Researcher: The target is a putative Fis-like DNA-binding protein from bacteria.

Target sequence: MKDYIEKRLHDFIKRFKSSEGSNLYYALLREIEKPLLTMVLKETKGNQLEAAHILGLNRNTLRKKIKELNISLDNLK

Starting nanobody, the first template, numbered sequentially along the chain: QVQLVESGGGLVQTGDSLRLSCAASGRTDSILAMGWFRQAPGKERELVAAITWFADNTYYADFAKGRFTISRDNAKNMLYLRMSSLKPEDTAVYYCAAASKYGSPLKEESYSYWGQGTQVTVSS

Structure prediction before any mutation:
């Protein structure tokens, strides 16, 4: 697990250095945030109040992130 | 500099499937995201789907969900769009785009490199 995560981070950093990007910290956080929120929403079968509680977010913050991250709610069971 | 060349467009019938391809060349190691956009006559260009390099996060316009699939082949520097259950309203020029700066993959202005487009026409 730890070695896999470190390998993925090394690959991301290397590609980001080859890019024109200057916002690595926020880019990485956004990329991790999408699968995290998606998985929690799946665990709660689309119940956003429960998902927000698990995530430590208020409901409105979670709803905004779902829109900004283009998270699909269609297949949550 | 990144160059993008689309292929796979054509004339198909309602209900058909079609796969678009985009070959990337040049400084492909600088790409952080790629996407497909489309523009129908008299309409603004709109996102169809996008994919980012780190987590392979995918993004879809509402009209594309459940019908279109974006994917990439890193070894070949190829981006694909598989379109199924095609409708006449999917008729448009489809553009491949690439971003070398991190921004919203949903927004056209995040993309610095564009292909010339490939025409998709769906008849009834």
């Amino acid at each position: 697990m730890k070695d896999y995560i470190e390998k993925r981070l090394h690959d991301f950093i290397k590609r980001f250095k080859s890019s024109e990007g200057s916002n690595l910290y926020y880019a990485l956080l956004r990329e991790i945030e999408k699968p995290l929120l998606t998985m929690v929403l799946k665990e709660t079968k689309g119940n956003q109040l429960e998902a927000a509680h698990i995530l430590g977010l208020n409901r409105n913050t979670l709803r905004k992130k779902i829109k900004e991250l283009n998270i699909s709610l269609d297949n949550l069971k | 500099q990144v160059q993008l060349v689309e292929s796979g467009g054509g004339l198909v019938q309602t209900g058909d499937s079609l796969r678009l391809s985009c070959a990337a060349s040049g400084r492909t190691d600088s790409i952080l995201a790629m996407g497909w956009f489309r523009q129908a006559p008299g309409k603004e260009r709109e996102l169809v789907a996008a994919i980012t390099w780190f987590a392979d996060n995918t993004y879809y316009a509402d009209f594309a969900k459940g019908r279109f699939t974006i994917s990439r082949d890193n070894a070949k520097n190829m981006l694909y769009l598989r379109m199924s259950s095609l409708k006449p309203e999917d008729t448009a020029v489809y553009y491949c785009a690439a971003a070398s700066k991190y921004g919203s993959p949903l927004k056209e202005e995040s993309y610095s490199y564009w292909g010339q487009g490939t025409q998709v026409t769906v008849s009834s």

Every structure and every verdict here is computed: a structure prediction model's score for the interface decides each outcome, and no assay has been done.

Take asparagine in place of Thr52 and tryptophan in place of Phe54, both in CDR2. Thr52 hydrogen-bonds to and packs against the target's Glu31. Phe54 packs among target residues Arg8, Phe12, Leu28 and Glu31, and its backbone hydrogen-bonds to Arg8. What would you expect against the target?

Modeller: Expect much weaker binding, going by the prediction. The model finds no reliable placement for either new side chain, so there are no contacts to interpret, and the pair can't be split into a good and a bad half. The template stays as it was.

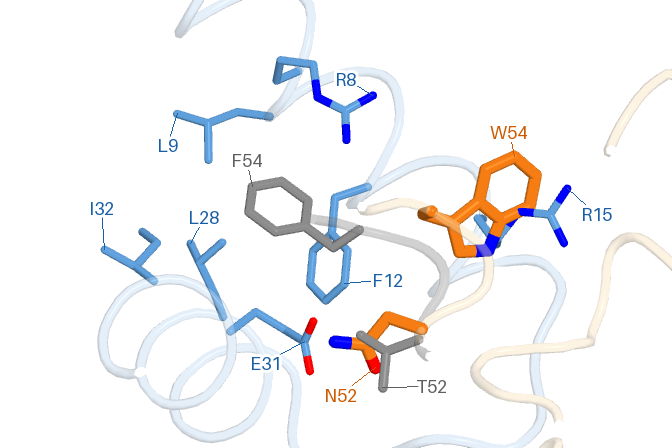
Asparagine for Thr52 and tryptophan for Phe54, in orange over the old gray side chains and laid onto the template's pose, near the target's Arg8, Phe12, Leu28 and Glu31 in blue. Here and below, any dashes link polar atoms that lie close in one sampled model; some don't hold up in repeat predictions, and the text doesn't count them.

Researcher: Next, histidine in place of Asp29 in CDR1, with asparagine in place of Thr52. Asp29 only grazes the target's Arg15 and Ser18; Thr52 holds Glu31. Should this be considered a gain-of-binding variant?

Modeller: No, it is predicted to lose binding, by a wide margin. Again the modelled pose is too uncertain to read. Histidine gives up aspartate's negative charge near the target's Arg15, which may be unhelpful, but the Thr52 mutation could equally be responsible.

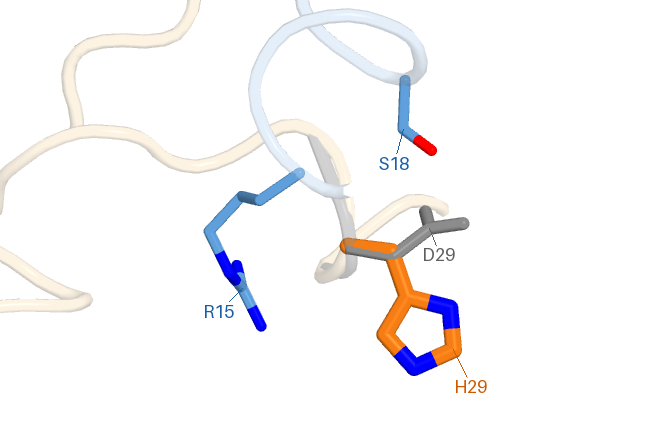
Histidine in place of Asp29, laid onto the template's pose, near the target's Arg15 and Ser18.

Researcher: Now tyrosine in place of Asp29 and leucine in place of Tyr102. Tyr102, in CDR3, packs against the target's Phe16, Ala27, Arg30 and Glu31, hydrogen-bonds to Glu31, and makes a backbone hydrogen bond to Asn23. Would this help or hurt?

Modeller: Hurt, and badly, according to the model. No dependable pose emerges. Leucine has no polar group to replace tyrosine's hydrogen bond to Glu31, a plausible part of the loss, though the Asp29 mutation is mixed in.

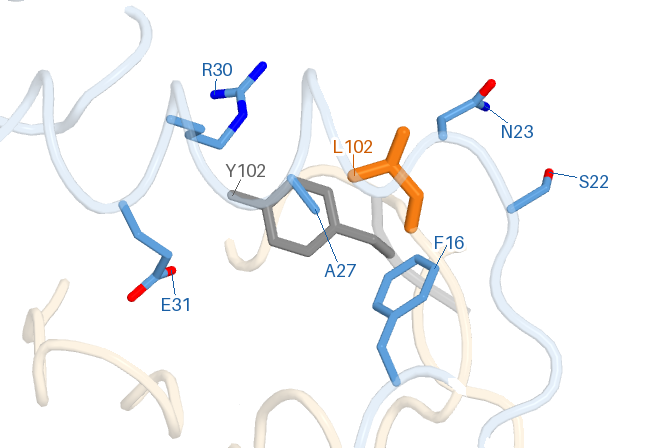
Leucine in place of Tyr102, near the target's Phe16, Asn23, Ala27, Arg30 and Glu31.

Researcher: Two neighbours in CDR2: leucine in place of Trp53, which packs on the target's Arg15, and tryptophan in place of Phe54, which sits among Arg8, Phe12, Leu28 and Glu31. Is this a worse binder than the template?

Modeller: No, it is predicted to bind better. Leu53 still packs on Arg15. Trp54 keeps all of phenylalanine's contacts and adds a side-chain hydrogen bond to the backbone of Arg8. Probably the larger aromatic, with its polar ring nitrogen, suits this mixed pocket. Elsewhere, Asp29 gains a hydrogen bond to Ser18, while Tyr102 lets go of Glu31. Both mutations are carried forward, so the template now has Leu53 and Trp54.

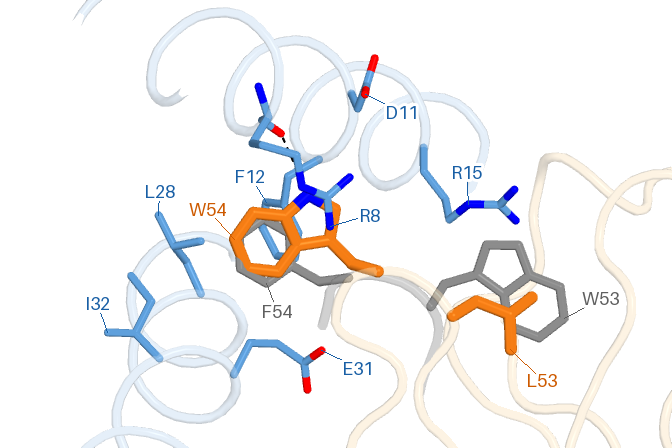
Tryptophan in place of Phe54 and leucine in place of Trp53, near the target's Arg8, Phe12, Arg15, Leu28 and Glu31.

Researcher: On that template, try methionine in place of Tyr59, at the end of CDR2, and lysine in place of Tyr102. Tyr59 packs on the target's Lys34, Leu69 and Asn70; Tyr102 now packs on Asn23, Tyr26, Ala27 and Arg30. What would you expect?

Modeller: Expect much weaker binding, by the computed ranking. Met59 keeps only Asn70, and Lys102 merely brushes Gly21 and Ser22. Gly103 also loses its backbone hydrogen bond to Arg30. Lysine puts positive charge in the neighbourhood of the target's Arg30, which likely doesn't help.

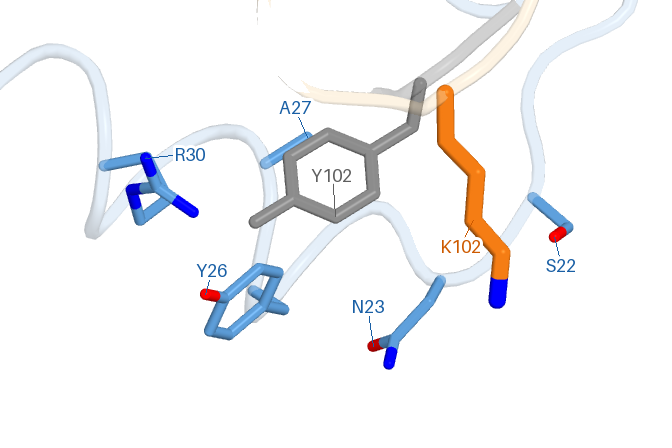
Lysine in place of Tyr102, near the target's Ser22, Asn23, Tyr26, Ala27 and Arg30.

Researcher: Then isoleucine in place of Asp29, which hydrogen-bonds to the target's Ser18, and arginine in place of Tyr102, with its packing on Asn23, Tyr26, Ala27 and Arg30. Is this a gain-of-binding variant?

Modeller: No, the prediction is a loss of binding. Ile29 packs on Arg15 and Ser18, and Arg102 hydrogen-bonds to the backbone of Ser22, but tyrosine's packing is gone and Ser100 loses its side-chain contact with Glu20. Positive charge near Arg30 may again count against the variant.

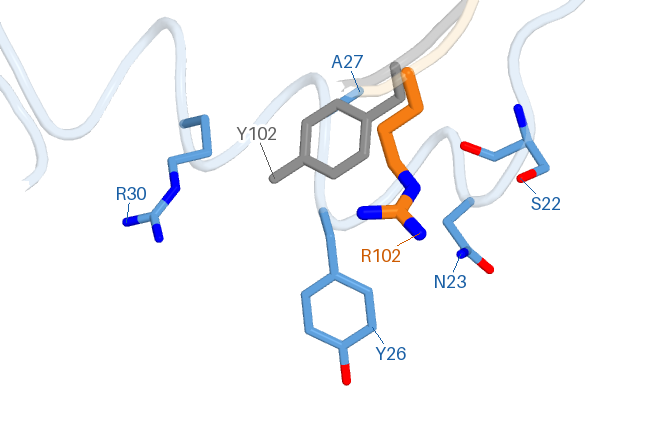
Arginine in place of Tyr102, near the target's Ser22, Asn23, Tyr26, Ala27 and Arg30.

Researcher: Asparagine in place of Thr52 returns, now with methionine in place of Leu106 in CDR3. Thr52 bonds to the target's Glu31 and Leu106 packs on Asn70. Help or hurt?

Modeller: Hurt, by a large predicted margin. Yet Asn52 keeps the hydrogen bond and packing at Glu31, and Met106 still packs on Asn70. The losses are elsewhere: Leu53 slips off Arg15, and Tyr102 off Asn23 and Tyr26. The direct contacts don't explain the result.

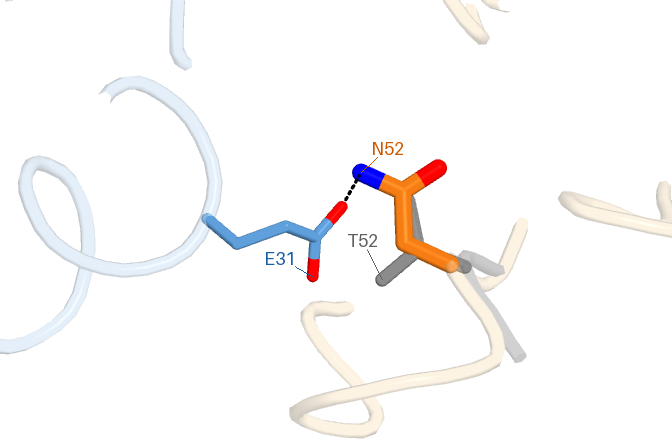
Asparagine in place of Thr52, beside the target's Glu31.

Researcher: Keep asparagine in place of Thr52, but pair it with leucine in place of Gly103, a CDR3 residue whose backbone hydrogen-bonds to the target's Arg30. Would this be a worse binder than the template?

Modeller: Yes, much worse, the model says. Asn52 again holds Glu31, but Leu103 loses the hydrogen bond and only skims Arg30. Side-chain bulk where glycine had none may disturb that backbone contact.

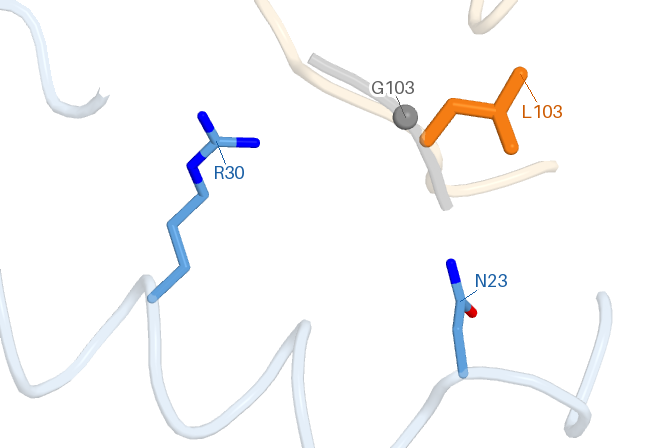
Leucine in place of Gly103, near the target's Asn23 and Arg30.

Researcher: Glutamine in place of Asn57 in CDR2, plus tryptophan in place of Gly103. The Asn57 side chain hydrogen-bonds to the backbone of the target's Glu31 and packs on Lys34; Gly103 bonds to Arg30 through its backbone. What would you expect?

Modeller: Expect far weaker binding, as modelled. Gln57 packs on Lys34 and Pro35 but loses the hydrogen bond to Glu31, and Trp103 finds no lasting contact. The longer glutamine may not fit as neatly as asparagine, and bulk at 103 is again a suspect.

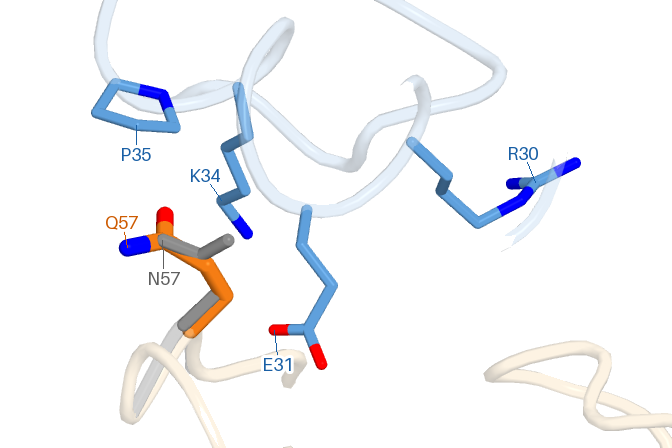
Glutamine in place of Asn57, near the target's Arg30, Glu31, Lys34 and Pro35.

Researcher: Phenylalanine in place of Leu32 in CDR1, which packs on the target's Arg15, Phe16 and Ser19, with proline in place of Thr58 in CDR2, whose backbone hydrogen-bonds to Lys34. Does it gain binding?

Modeller: No, it is predicted to lose a great deal. The interface can't be placed with confidence. Proline's rigid ring restricts the backbone, a likely problem where the backbone itself makes the contact, but the Leu32 mutation isn't cleared either.

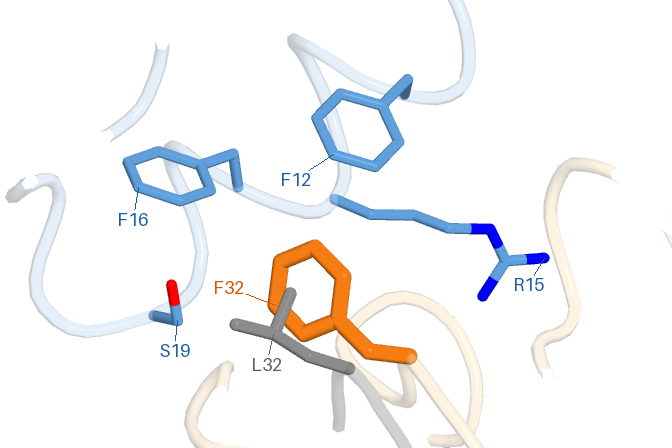
Phenylalanine in place of Leu32, near the target's Phe12, Arg15, Phe16 and Ser19.

Researcher: Asparagine in place of Leu32, with glycine in place of Tyr102. The old pair packs on the target's Arg15, Phe16 and Ser19, and on Asn23, Tyr26, Ala27 and Arg30. Would this help or hurt?

Modeller: Help, by the computed ranking. Asn32 just grazes Arg15 and Ser19. Gly102 makes backbone hydrogen bonds to Asn23 and Arg30, and Ser112 gains one to Glu20. Several other contacts vanish, including Asp29's bond to Ser18, so a contact tally doesn't account for the gain. Perhaps bulk at these positions was costing more than it gave. Asn32 and Gly102 join the template.

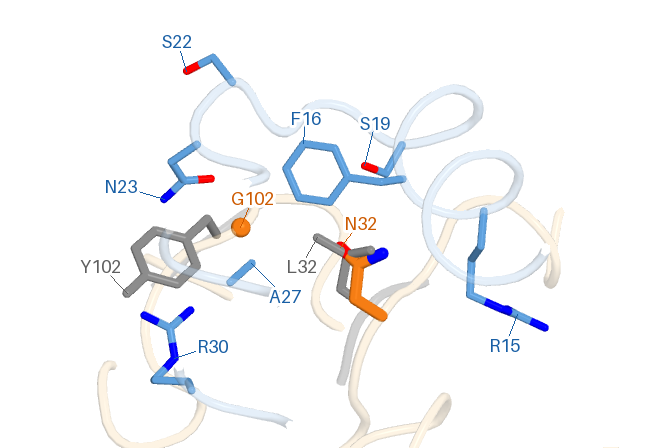
Glycine in place of Tyr102 and asparagine in place of Leu32, near the target's Arg15, Phe16, Ser19, Asn23, Ala27 and Arg30.

Researcher: Put leucine in place of both Asn32 and Trp54. Asn32 hardly meets the target; Trp54 bonds twice to Arg8 and packs on Arg8, Phe12, Leu28, Glu31 and Ile32. Is this a worse binder than the template?

Modeller: Yes, it is expected to bind worse. Leu32 regains packing on Arg15, Phe16 and Ser19, but Leu54 keeps only Phe12 and Glu31. Leucine lacks tryptophan's aromatic surface and polar nitrogen, the likelier cost, though the two changes aren't separated.

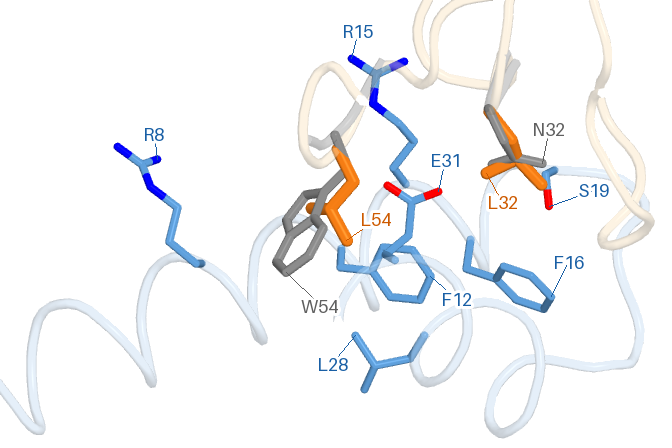
Leucine in place of Trp54 and of Asn32, near the target's Arg8, Phe12, Arg15, Phe16, Leu28 and Glu31.

Researcher: Alanine in place of Thr52, which hydrogen-bonds to the target's Glu31, and valine in place of Thr58, whose backbone bonds to Lys34. What would you expect?

Modeller: Expect a large predicted drop in binding. The pose is unreliable. Alanine has no hydroxyl with which to bond Glu31, a reasonable partial explanation; valine's share is unknown.

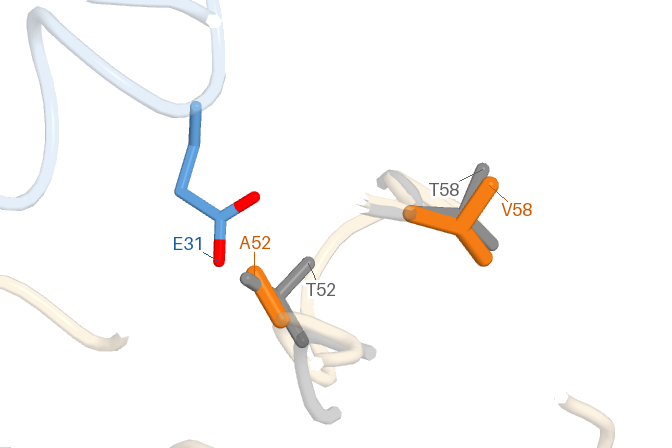
Alanine in place of Thr52 and valine in place of Thr58, laid onto the template's pose, near the target's Glu31.

Researcher: Leucine in place of Trp54 once more, now with tyrosine in place of Gly102. Trp54 fills the pocket around the target's Arg8 and Phe12; the Gly102 backbone bonds to Asn23 and Arg30. Is it a gain-of-binding variant?

Modeller: No, the model has it losing binding heavily. Leu54 packs on Phe12, Arg15, Phe16 and Glu31 but gives up Arg8. Tyr102 does reach Ala27, Arg30 and Glu31, while the backbone bonds at 102 and 103 disappear. The binder's Arg72 also ends up close to the target's Arg15, where like charges should repel.

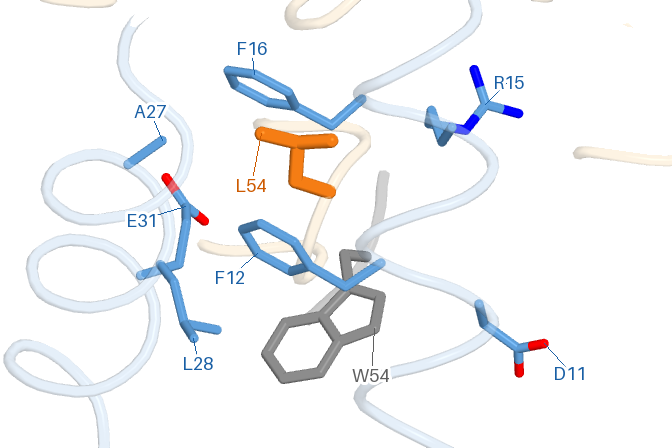
Leucine in place of Trp54, near the target's Phe12, Arg15, Phe16, Leu28 and Glu31.

Researcher: Leucine in place of Ile31 in CDR1, whose backbone hydrogen-bonds to the target's Arg15, and isoleucine in place of Tyr59, which packs on Lys34, Leu69 and Asn70. Help or hurt?

Modeller: Hurt, severely, in the prediction. No trustworthy contacts remain to compare. Isoleucine lacks tyrosine's broad aromatic ring, which may matter against Lys34 and Leu69, but the Ile31 change came along with it.

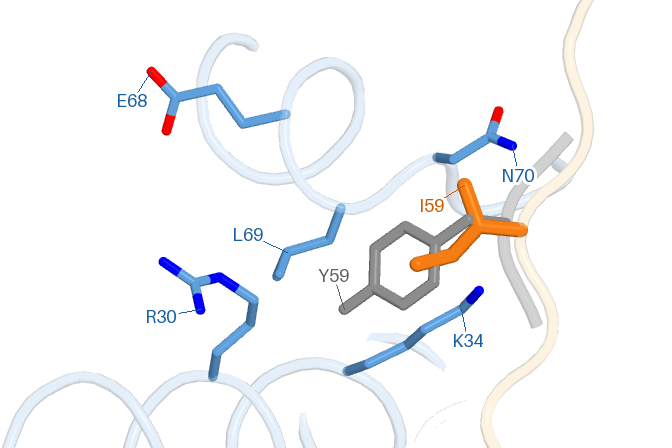
Isoleucine in place of Tyr59, near the target's Lys34, Glu68, Leu69 and Asn70.

Researcher: In CDR3, proline in place of Ser100 and tyrosine in place of Lys101. Ser100 hydrogen-bonds to the target's Glu20 and, through its backbone, to Ser19, Glu20 and Gly21; Lys101 only skirts Glu20 and Gly21. Is this a worse binder than the template?

Modeller: Yes, it is predicted to bind worse. Pro100 has no stable contact, Tyr101 touches the loop only lightly, and Ser112 loses its bond to Glu20. Proline lacks serine's hydroxyl, so the polar partner for Glu20 is probably missed.

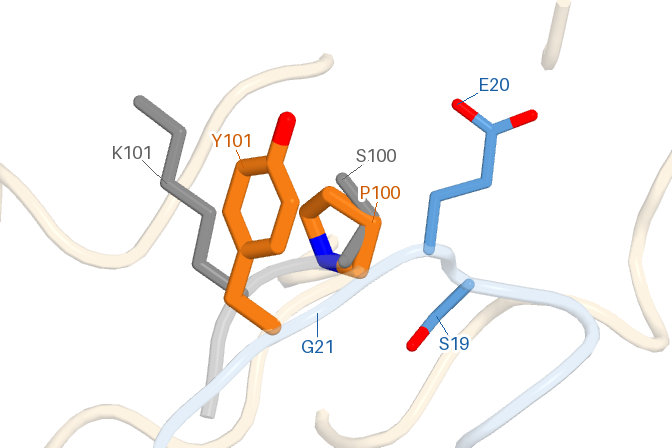
Tyrosine in place of Lys101 and proline in place of Ser100, near the target's Ser19, Glu20 and Gly21.

Researcher: Arginine in place of Ser30 in CDR1, which packs on the target's Ser18, together with asparagine in place of Thr52 at Glu31. What would you expect?

Modeller: Expect much weaker binding, on the model's ranking. The complex isn't confidently placed. Arginine is far larger than serine and may crowd Ser18, but Thr52 changed too.

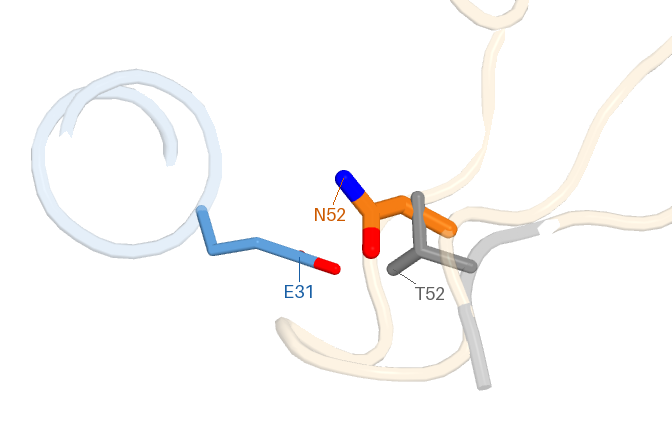
Asparagine in place of Thr52, laid onto the template's pose, beside the target's Glu31.

Researcher: Threonine in place of Ile31, with its backbone bond to the target's Arg15, and phenylalanine in place of Trp54, with its two bonds to Arg8. Does this gain binding?

Modeller: No, it is predicted to lose binding. Thr31 keeps the backbone bond. Phe54 keeps most of the packing but loses Ile32 and the side-chain hydrogen bond to Arg8's backbone, which phenylalanine has no polar group to make.

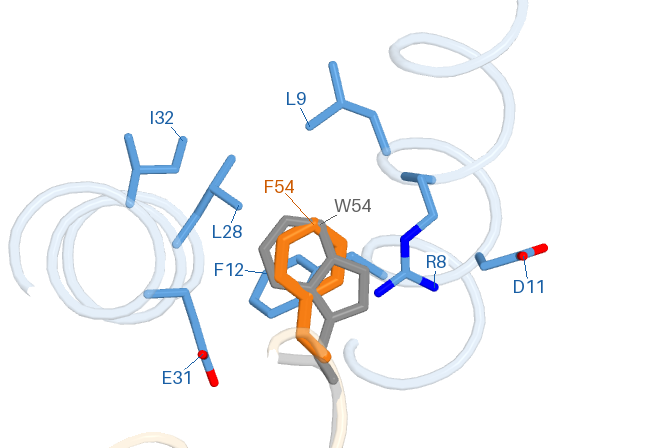
Phenylalanine in place of Trp54, near the target's Arg8, Phe12, Leu28, Glu31 and Ile32.

Researcher: Phenylalanine in place of Leu53, which lightly touches the target's Arg15, and valine in place of Leu106, which packs on Asn70. Help or hurt?

Modeller: Hurt, by the prediction. Phe53 packs on Arg15 and Asn32 gains a bond to Ser19, yet Val106 has no steady contact. Valine is shorter than leucine and may not reach Asn70.

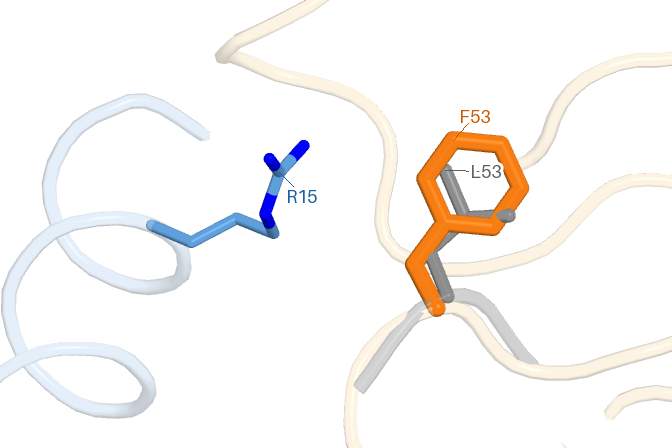
Phenylalanine in place of Leu53, near the target's Arg15.

Researcher: Which design stands at the end?

Modeller: The template with Asn32, Leu53, Trp54 and Gly102. It is predicted to bind far better than the starting nanobody, with a confidently modelled interface.

Final design: QVQLVESGGGLVQTGDSLRLSCAASGRTDSINAMGWFRQAPGKERELVAAITLWADNTYYADFAKGRFTISRDNAKNMLYLRMSSLKPEDTAVYYCAAASKGGSPLKEESYSYWGQGTQVTVSS

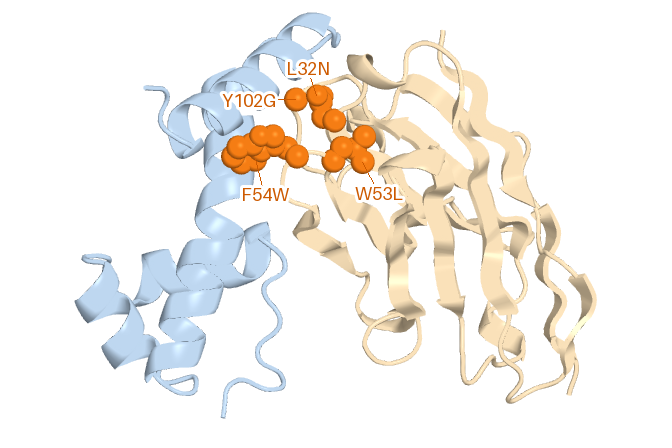
The whole final complex, target in pale blue and nanobody in pale orange, with the side chains that differ from the start as orange spheres.

Researcher: So what does this target want from a binder?

Modeller: The predictions favor a large aromatic with a polar group at 54: tryptophan, set among the target's Arg8, Phe12, Leu28 and Glu31. Every variant replacing it there ranks lower, though always with a second mutation.

Around Glu31, they favor keeping Thr52 and Asn57, small polar residues that hydrogen-bond to it. Asparagine at 52 fares badly in every pairing, even when its contacts survive, so that preference is firmer than its explanation. Tyr59 looks worth keeping as an aromatic over Lys34, Leu69 and Asn70, and Leu106 as a medium-sized greasy side chain by Asn70.

In CDR3, they favor serine at 100 for Glu20 and its loop, and glycine at 102 and 103, where the backbone meets Asn23 and Arg30. Avoid bulk at 103, and lysine or arginine at 102. Avoid proline at 100, and probably at 58.

Asn32 and Leu53 came in alongside other mutations, so their own value remains open.